User: The target is HicA, the toxin of a bacterial toxin-antitoxin pair, and the binder is a nanobody, numbered sequentially along its chain.

Target: MPKIPVITPRRLMKILRSLGFQKDHITGSHFVFYHPQTKKRAVVPRHLKDLPKGTLMSILREVGISKEEFGSLL

Starting nanobody: QVQLQESGGGLVQPGGSLRLSCAASGSTFPIFKMGWYRQPPGKQREWVATIYVDGIIVYADSVKGRFAISRDNAKNTVYLQMNDLKPEDTAVYYCNARVLPENSWGQGTQVTVSS

Here is the predicted structure of the unmutated complex.
């Protein structure tokens, strides 16, 4: 399986914005992003230095970005 | 449900070119991404290229510089231009679309690169 680097929530949010996601609101300890055209949502933790790999993979799965695609978006 | 139909496969000599098409039909829009995967003989399906709804394009390293994905929004059709084909590109090529939580897949089109 391809290796996914350790990334920050800030880096993930930059990638989401490049794919058309917009910050919608904050709920507790998370940023909620929304994609206006597809109505997809992404929920990103706001107070972590680095995203745990399991958390990152869960977010990517929910958004519909494969591990391979994500490696090429970095 | 989105339905996908691939076309354009065939037999080609090394160094040759083919253009695959994938027509999407169905009641569901918008489509977050469309892309191509391939399954070489005896191997698992592998990712080739993706085009996102906002126009971002990404490729697998093995095809960068040789393959080009494009989209015609008026026809709901995605294309894969394959140039400088090599025997290792031999595979069944599948179109994929991600709509909400589901993936839709085409039936596949065979590409064979052989002398």
């Amino acid at each position: 399986m391809p290796k996914i680097p350790v990334i920050t929530p800030r880096r993930l949010m930059k990638i989401l914005r490049s794919l058309g996601f917009q910050k919608d609101h904050i709920t507790g300890s998370h940023f909620v992003f929304y994609h206006p055209q597809t109505k997809k949502r992404a929920v990103v933790p706001r107070h972590l230095k680095d995203l745990p790999k399991g958390t990152l993979m869960s977010i990517l799965r929910e958004v519909g970005i494969s591990k391979e695609e994500f490696g090429s978006l970095l | 449900q989105v339905q996908l139909q691939e076309s354009g496969g065939g037999l080609v000599q090394p160094g040759g070119s083919l253009r695959l098409s994938c027509a999407a039909s169905g009641s569901t829009f918008p489509i977050f991404k469309m892309g191509w995967y391939r399954q070489p003989p005896g191997k698992q399906r592998e990712w080739v290229a993706t085009i996102y709804v906002d126009g971002i394009i990404v490729y697998a390293d093995s095809v960068k510089g040789r393959f080009a994905i494009s989209r015609d929004n008026a026809k709901n059709t995605v294309y894969l231009q394959m140039n400088d084909l090599k025997p290792e590109d031999t595979a069944v090529y599948y179109c994929n679309a991600r709509v909400l939580p589901e993936n839709s897949w085409g039936q596949g089109t065979q590409v064979t690169v052989s002398s």

What is the site like?

Reply: It combines hydrophobic L19, V63 and L73, acidic E68 and E69, and polar S72 on helices with H35 and K40 on strands and F21, Q37, T38, G64 and I65 in loops. All structures and binding effects here are computed predictions, not measurements. Each design is compared with the template, the best design so far.

User: Are the binder mutations K33S, T50R and V53R together harmful or helpful?

Reply: K33 forms a salt bridge with target E69 and hydrogen-bonds to the G64 backbone. T50 hydrogen-bonds to E69, while V53 grazes H35, Q37 and T38. The set is predicted to be very harmful, with no reliable pose. Disrupting the polar network around E69 is a plausible cause.

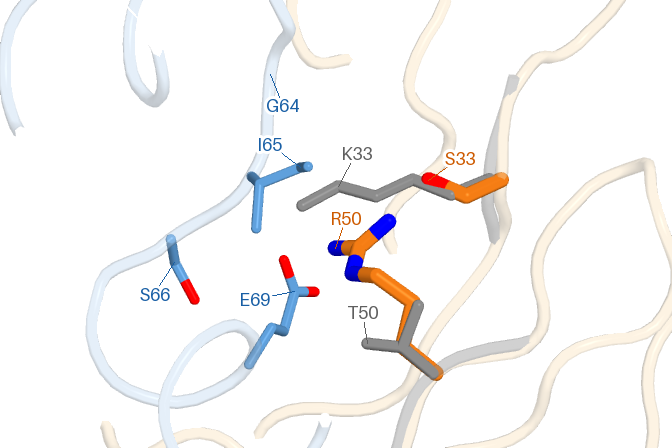
K33S and T50R, overlaid on the template's pose near G64 and E69, with old side chains gray, new ones orange and target residues blue. Here and below, any dashes link polar atoms that lie close in one sampled model; a bond that most other predictions lack is treated as absent in the text.

User: Are T50G, V53I and I56S likely to hurt the interaction?

Reply: T50 bonds to target E69, V53 sits at the rim, and I56 rests against target L19. Yes, they likely hurt it badly, and no dependable pose emerges. Glycine has no hydroxyl for E69, and serine offers L19 little hydrophobic cover, so either could contribute.

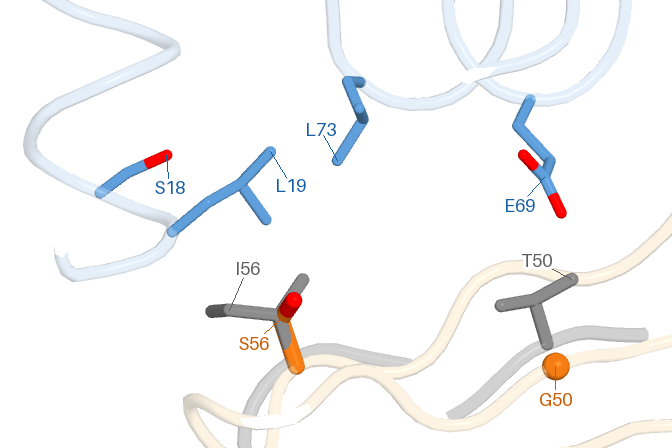
I56S and T50G, overlaid on the template's pose beside L19 and E69.

User: Do F32L and D54T make it bind better?

Reply: F32, in CDR1, nestles among target F21, H35, T38 and K40, and D54, in CDR2, touches L19. No, predicted binding is worse, and the pose is uncertain. Leucine may fill the ring's space poorly, though D54T could also be responsible.

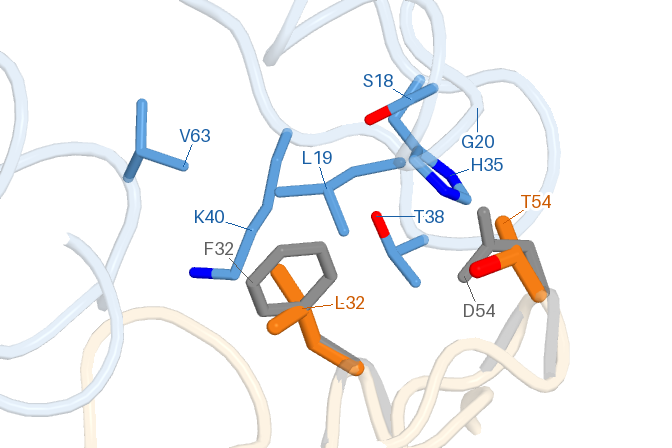
F32L and D54T, overlaid on the template's pose near L19, H35 and T38.

User: True or false: Y52L would outperform the template.

Reply: Y52 lies against target L19 and L73 and hydrogen-bonds to E69. False, it is predicted to underperform. Leucine keeps L19 and reaches I65 but gives up L73 and E69, while binder F32 shifts from F21 and K40 toward G64 and I65. Leucine seems too short to span this patch.

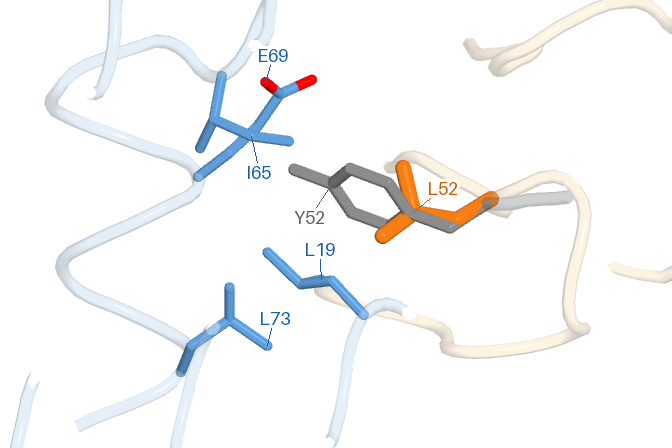
Y52L with target L19, I65, E69 and L73.

User: Are P30S and F32Q tolerated without loss of affinity?

Reply: P30 leans on target Q37, and F32 occupies the patch by F21 and H35. No, predicted affinity falls. S30 makes no lasting contact. Q32 keeps T38 and hydrogen-bonds to the V63 backbone, but leaves F21 and H35. That bond may be a poor trade for aromatic packing.

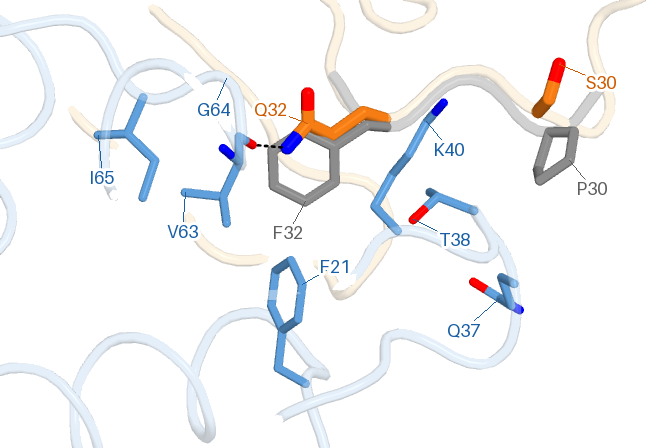
F32Q and P30S near target F21, Q37, T38 and V63.

User: Do D54F and Y59T harm or help the complex?

Reply: D54 touches target L19, and Y59 hydrogen-bonds to S72 through its backbone. The pair is predicted to harm it, leaving no convincing pose. Threonine retains that backbone, so crowding by F54 is one possibility, but the contacts don't settle it.

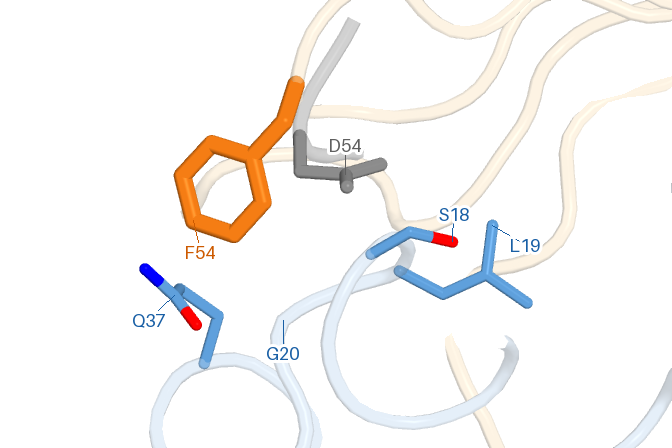
D54F near target S18, L19, G20 and Q37.

User: Would F32M, V53I and D54Y weaken the interaction?

Reply: F32 meets target F21 and H35, V53 only brushes the surface, and D54 meets L19. Yes, they likely weaken it greatly, and the binder has no clear placement. Losing the ring at 32 or adding bulk at 54 could explain it.

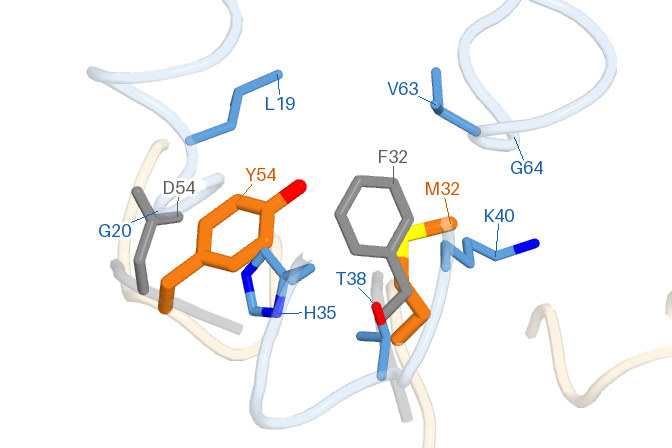
F32M and D54Y near target L19, H35 and T38.

User: Does D54A improve binding?

Reply: D54 holds a carboxylate against the hydrophobic target residue L19. Yes, predicted binding goes up, and this becomes the template. Alanine keeps the L19 contact, binder L100 gains V63, and binder F32 and R98 draw away from K40. A small nonpolar group probably suits L19 without the cost of shielding a charge from water.

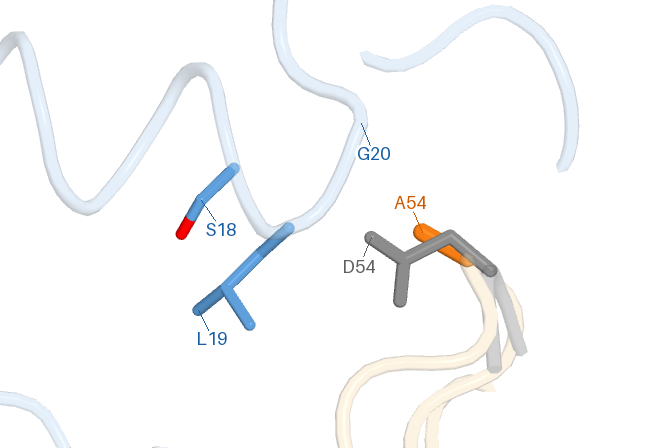
D54A beside target S18, L19 and G20.

User: True or false: adding F32Y and Y52R would beat the template.

Reply: F32 now contacts target F21, H35, T38, V63 and G64, and Y52 spans L19, L73 and E69. False, it is predicted to fall far short, with no trustworthy pose. Both mutations put polar groups into largely hydrophobic surroundings, which may be costly.

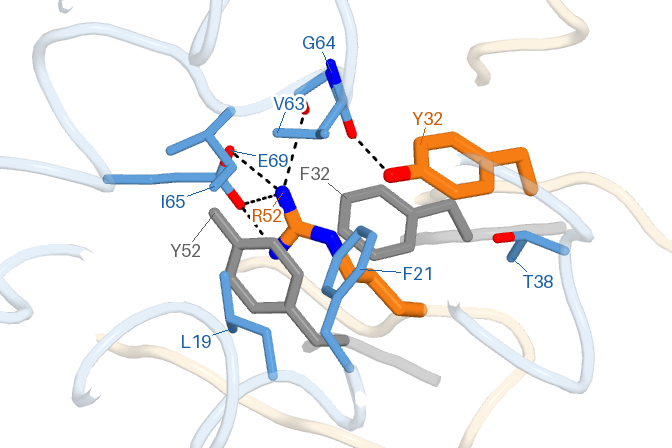
F32Y and Y52R near target L19, F21, V63 and E69.

User: Does affinity survive P30S with F32T?

Reply: P30 rests on target Q37, and F32 reaches from F21 to G64. No, predicted affinity drops sharply. S30 has no stable partner and T32 retains only T38, so the small threonine probably leaves the patch unfilled.

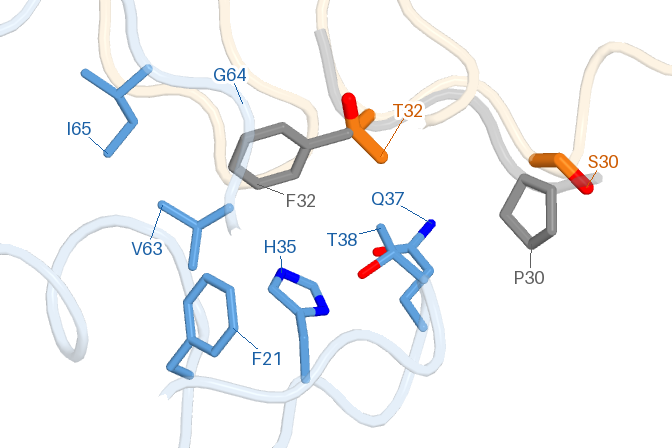
F32T and P30S near target F21, H35, Q37 and T38.

User: Are P30G and Y52F harmful or helpful?

Reply: P30 contacts target Q37, while Y52 covers L19 and L73 and hydrogen-bonds to E69. They are predicted to be helpful, and both enter the template. G30 just skims Q37 and T38. F52 touches L19, L73 and E69 without the hydrogen bond, and binder F32 gains I65. The ring appears to matter more than its hydroxyl, though neither mutation can be credited alone.

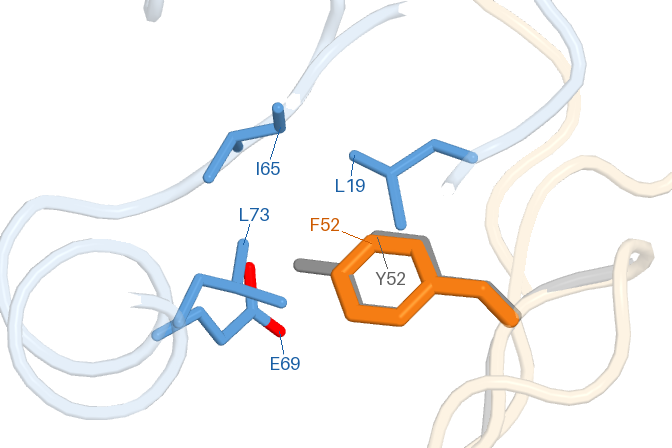
Y52F with target L19, I65, E69 and L73.

User: Are T50R and V58F likely to hurt?

Reply: T50 hydrogen-bonds to target E69, and V58 sits against E69, S72 and L73. Yes, they likely hurt severely, and no pose is well supported. Arginine complements E69 in charge, but both replacements may be too large to fit against this helix.

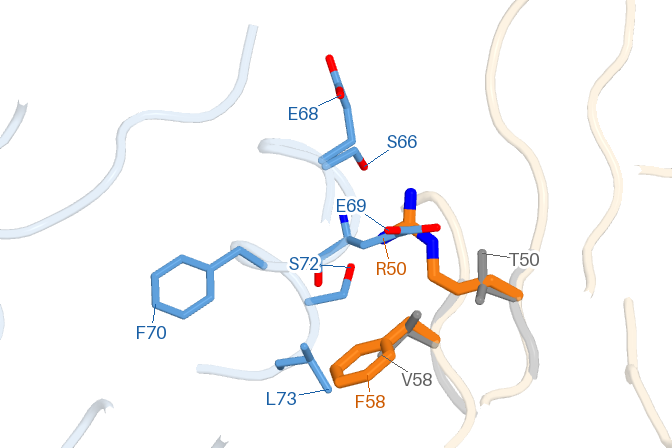
V58F and T50R, overlaid on the template's pose by E69, S72 and L73.

User: Do F32W, F52L and R98N give tighter binding?

Reply: F32 contacts target F21, H35, T38 and I65, F52 contacts L19, E69 and L73, and R98 brushes R61 and G64. No, predicted binding is much weaker. W32 spreads further and hydrogen-bonds to the V63 and G64 backbones, but L52 keeps only L19, and N98 merely grazes K40. Leucine at 52 may again be costly, so tryptophan's own effect is unclear.

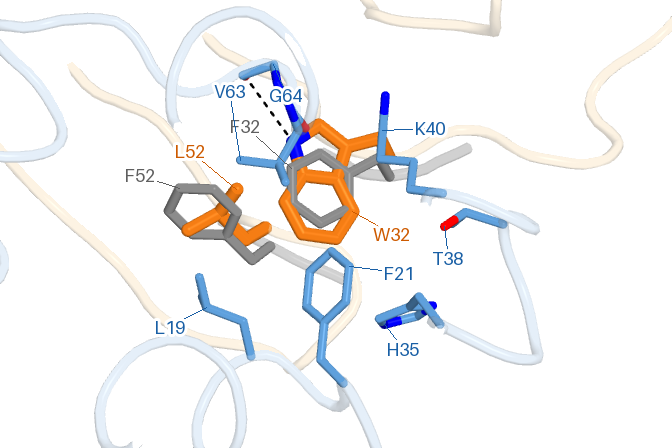
F32W and F52L near target L19, F21, V63 and G64.

User: True or false: F29Y, A54Q and Y59G would outperform the template.

Reply: F29 skims target Q37, A54 touches L19, and Y59 makes the backbone bond to S72. False, the two are predicted to roughly tie, so the template stays. Y29 remains peripheral, Q54 touches L19 and G20, and G59 only brushes S72. These positions may be forgiving, or gains and losses may cancel.

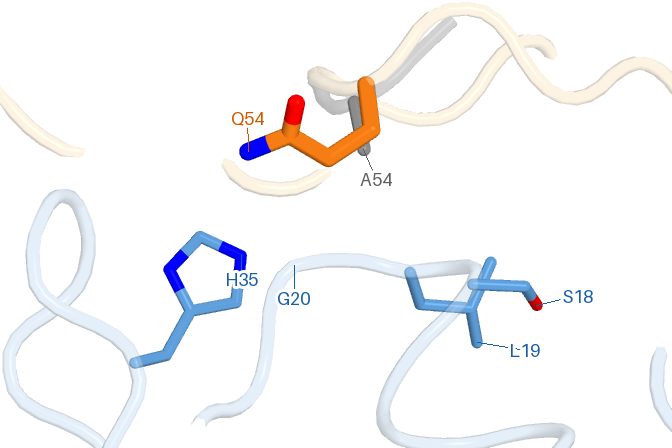
A54Q near target S18, L19, G20 and H35.

User: Are I56V, V58I and L100G tolerated?

Reply: I56 contacts target L19, V58 contacts E69, S72 and L73, and L100, in CDR3, contacts K40 and V63. Yes, and predicted affinity even improves, so all three join the template. V56 and I58 keep the same partners, while G100 largely withdraws. Binder W47 picks up S72 and R98 picks up G64, though F52 loses E69. The binder may seat more snugly, but no single mutation is isolated.

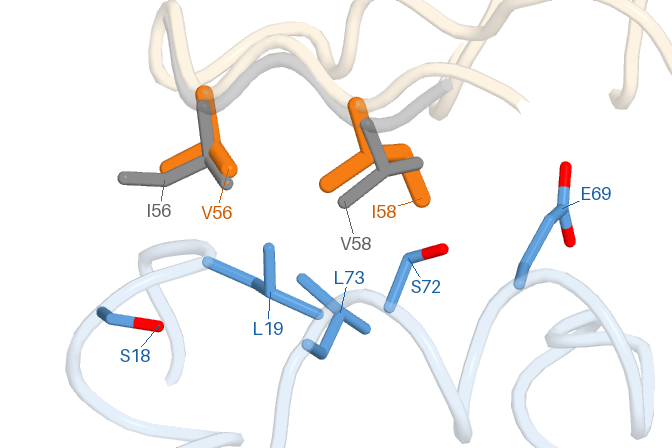
V58I and I56V near target L19, E69, S72 and L73.

User: Do F29S and E102D harm or help?

Reply: Neither F29 nor E102 touches the target consistently. The predicted effect is roughly neutral, and the template is unchanged. S29 just reaches target Q37 and D102 makes no lasting contact, so both probably lie outside the working interface.

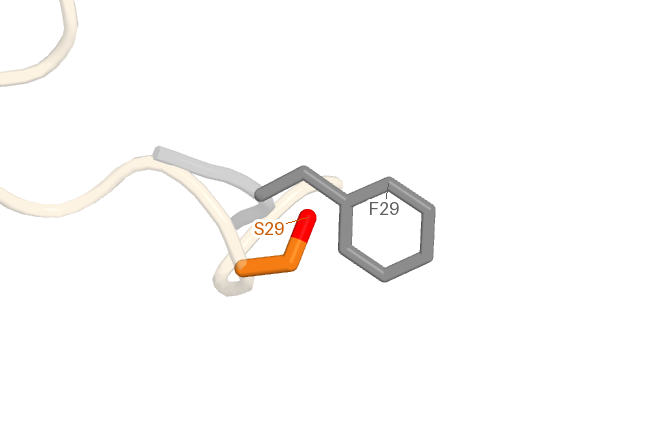
F29S, with no target residue close enough to draw.

User: Is V99K likely to hurt the interaction?

Reply: V99 has no regular contact with the target. Yes, it likely hurts a great deal. K99 brushes target T38 and K40, and binder V53 gains Q37, but F32 loses F21, H35 and T38. The lysine may dislodge F32 while bringing positive charge near K40.

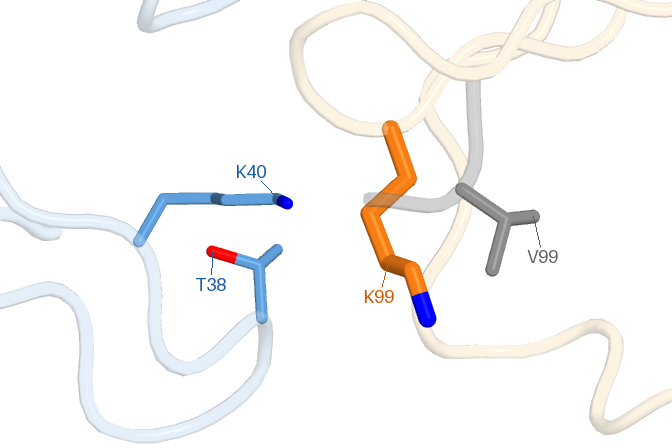
V99K near target T38 and K40.

User: Which design is best overall?

Reply: The one carrying P30G, Y52F, D54A, I56V, V58I and L100G. It is predicted to bind far better than the start, with a confidently modelled interface.

Final nanobody: QVQLQESGGGLVQPGGSLRLSCAASGSTFGIFKMGWYRQPPGKQREWVATIFVAGVIIYADSVKGRFAISRDNAKNTVYLQMNDLKPEDTAVYYCNARVGPENSWGQGTQVTVSS

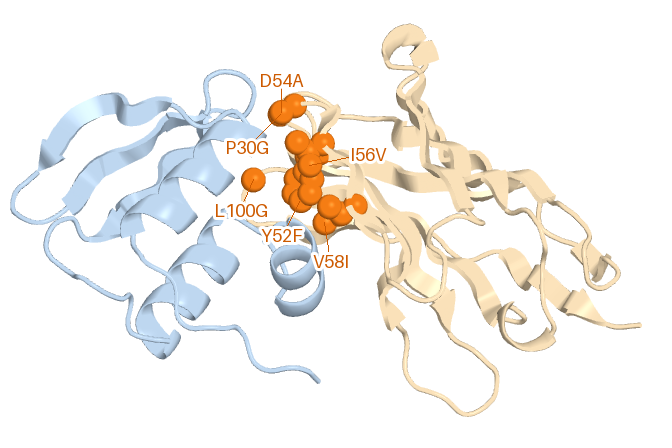
The final complex, with the target pale blue, the binder pale orange and side chains that differ from the start as orange spheres.

User: What does this target want from a binder?

Reply: The predictions favor two aromatic anchors: binder F32 against target F21, H35, T38, V63 and I65, and binder F52 across L19 and L73. Every design replacing F32 scores worse, though always with other mutations present. Around the anchors, they favor modest nonpolar side chains, with A54 and V56 on L19 and I58 on E69, S72 and L73.

Target E69 is best served in these models by the binder's K33 salt bridge and T50 hydrogen bond, with W47 alongside. Binder R98 bonds to the R61 backbone despite lying near K40, and glycine is accommodated at 30 and 100.

The clearest things to avoid are leucine at 52, aspartate at 54 and lysine at 99. Replacing T50 or putting an aromatic ring at 54 also looks unfavorable, though that evidence comes only from combined mutations.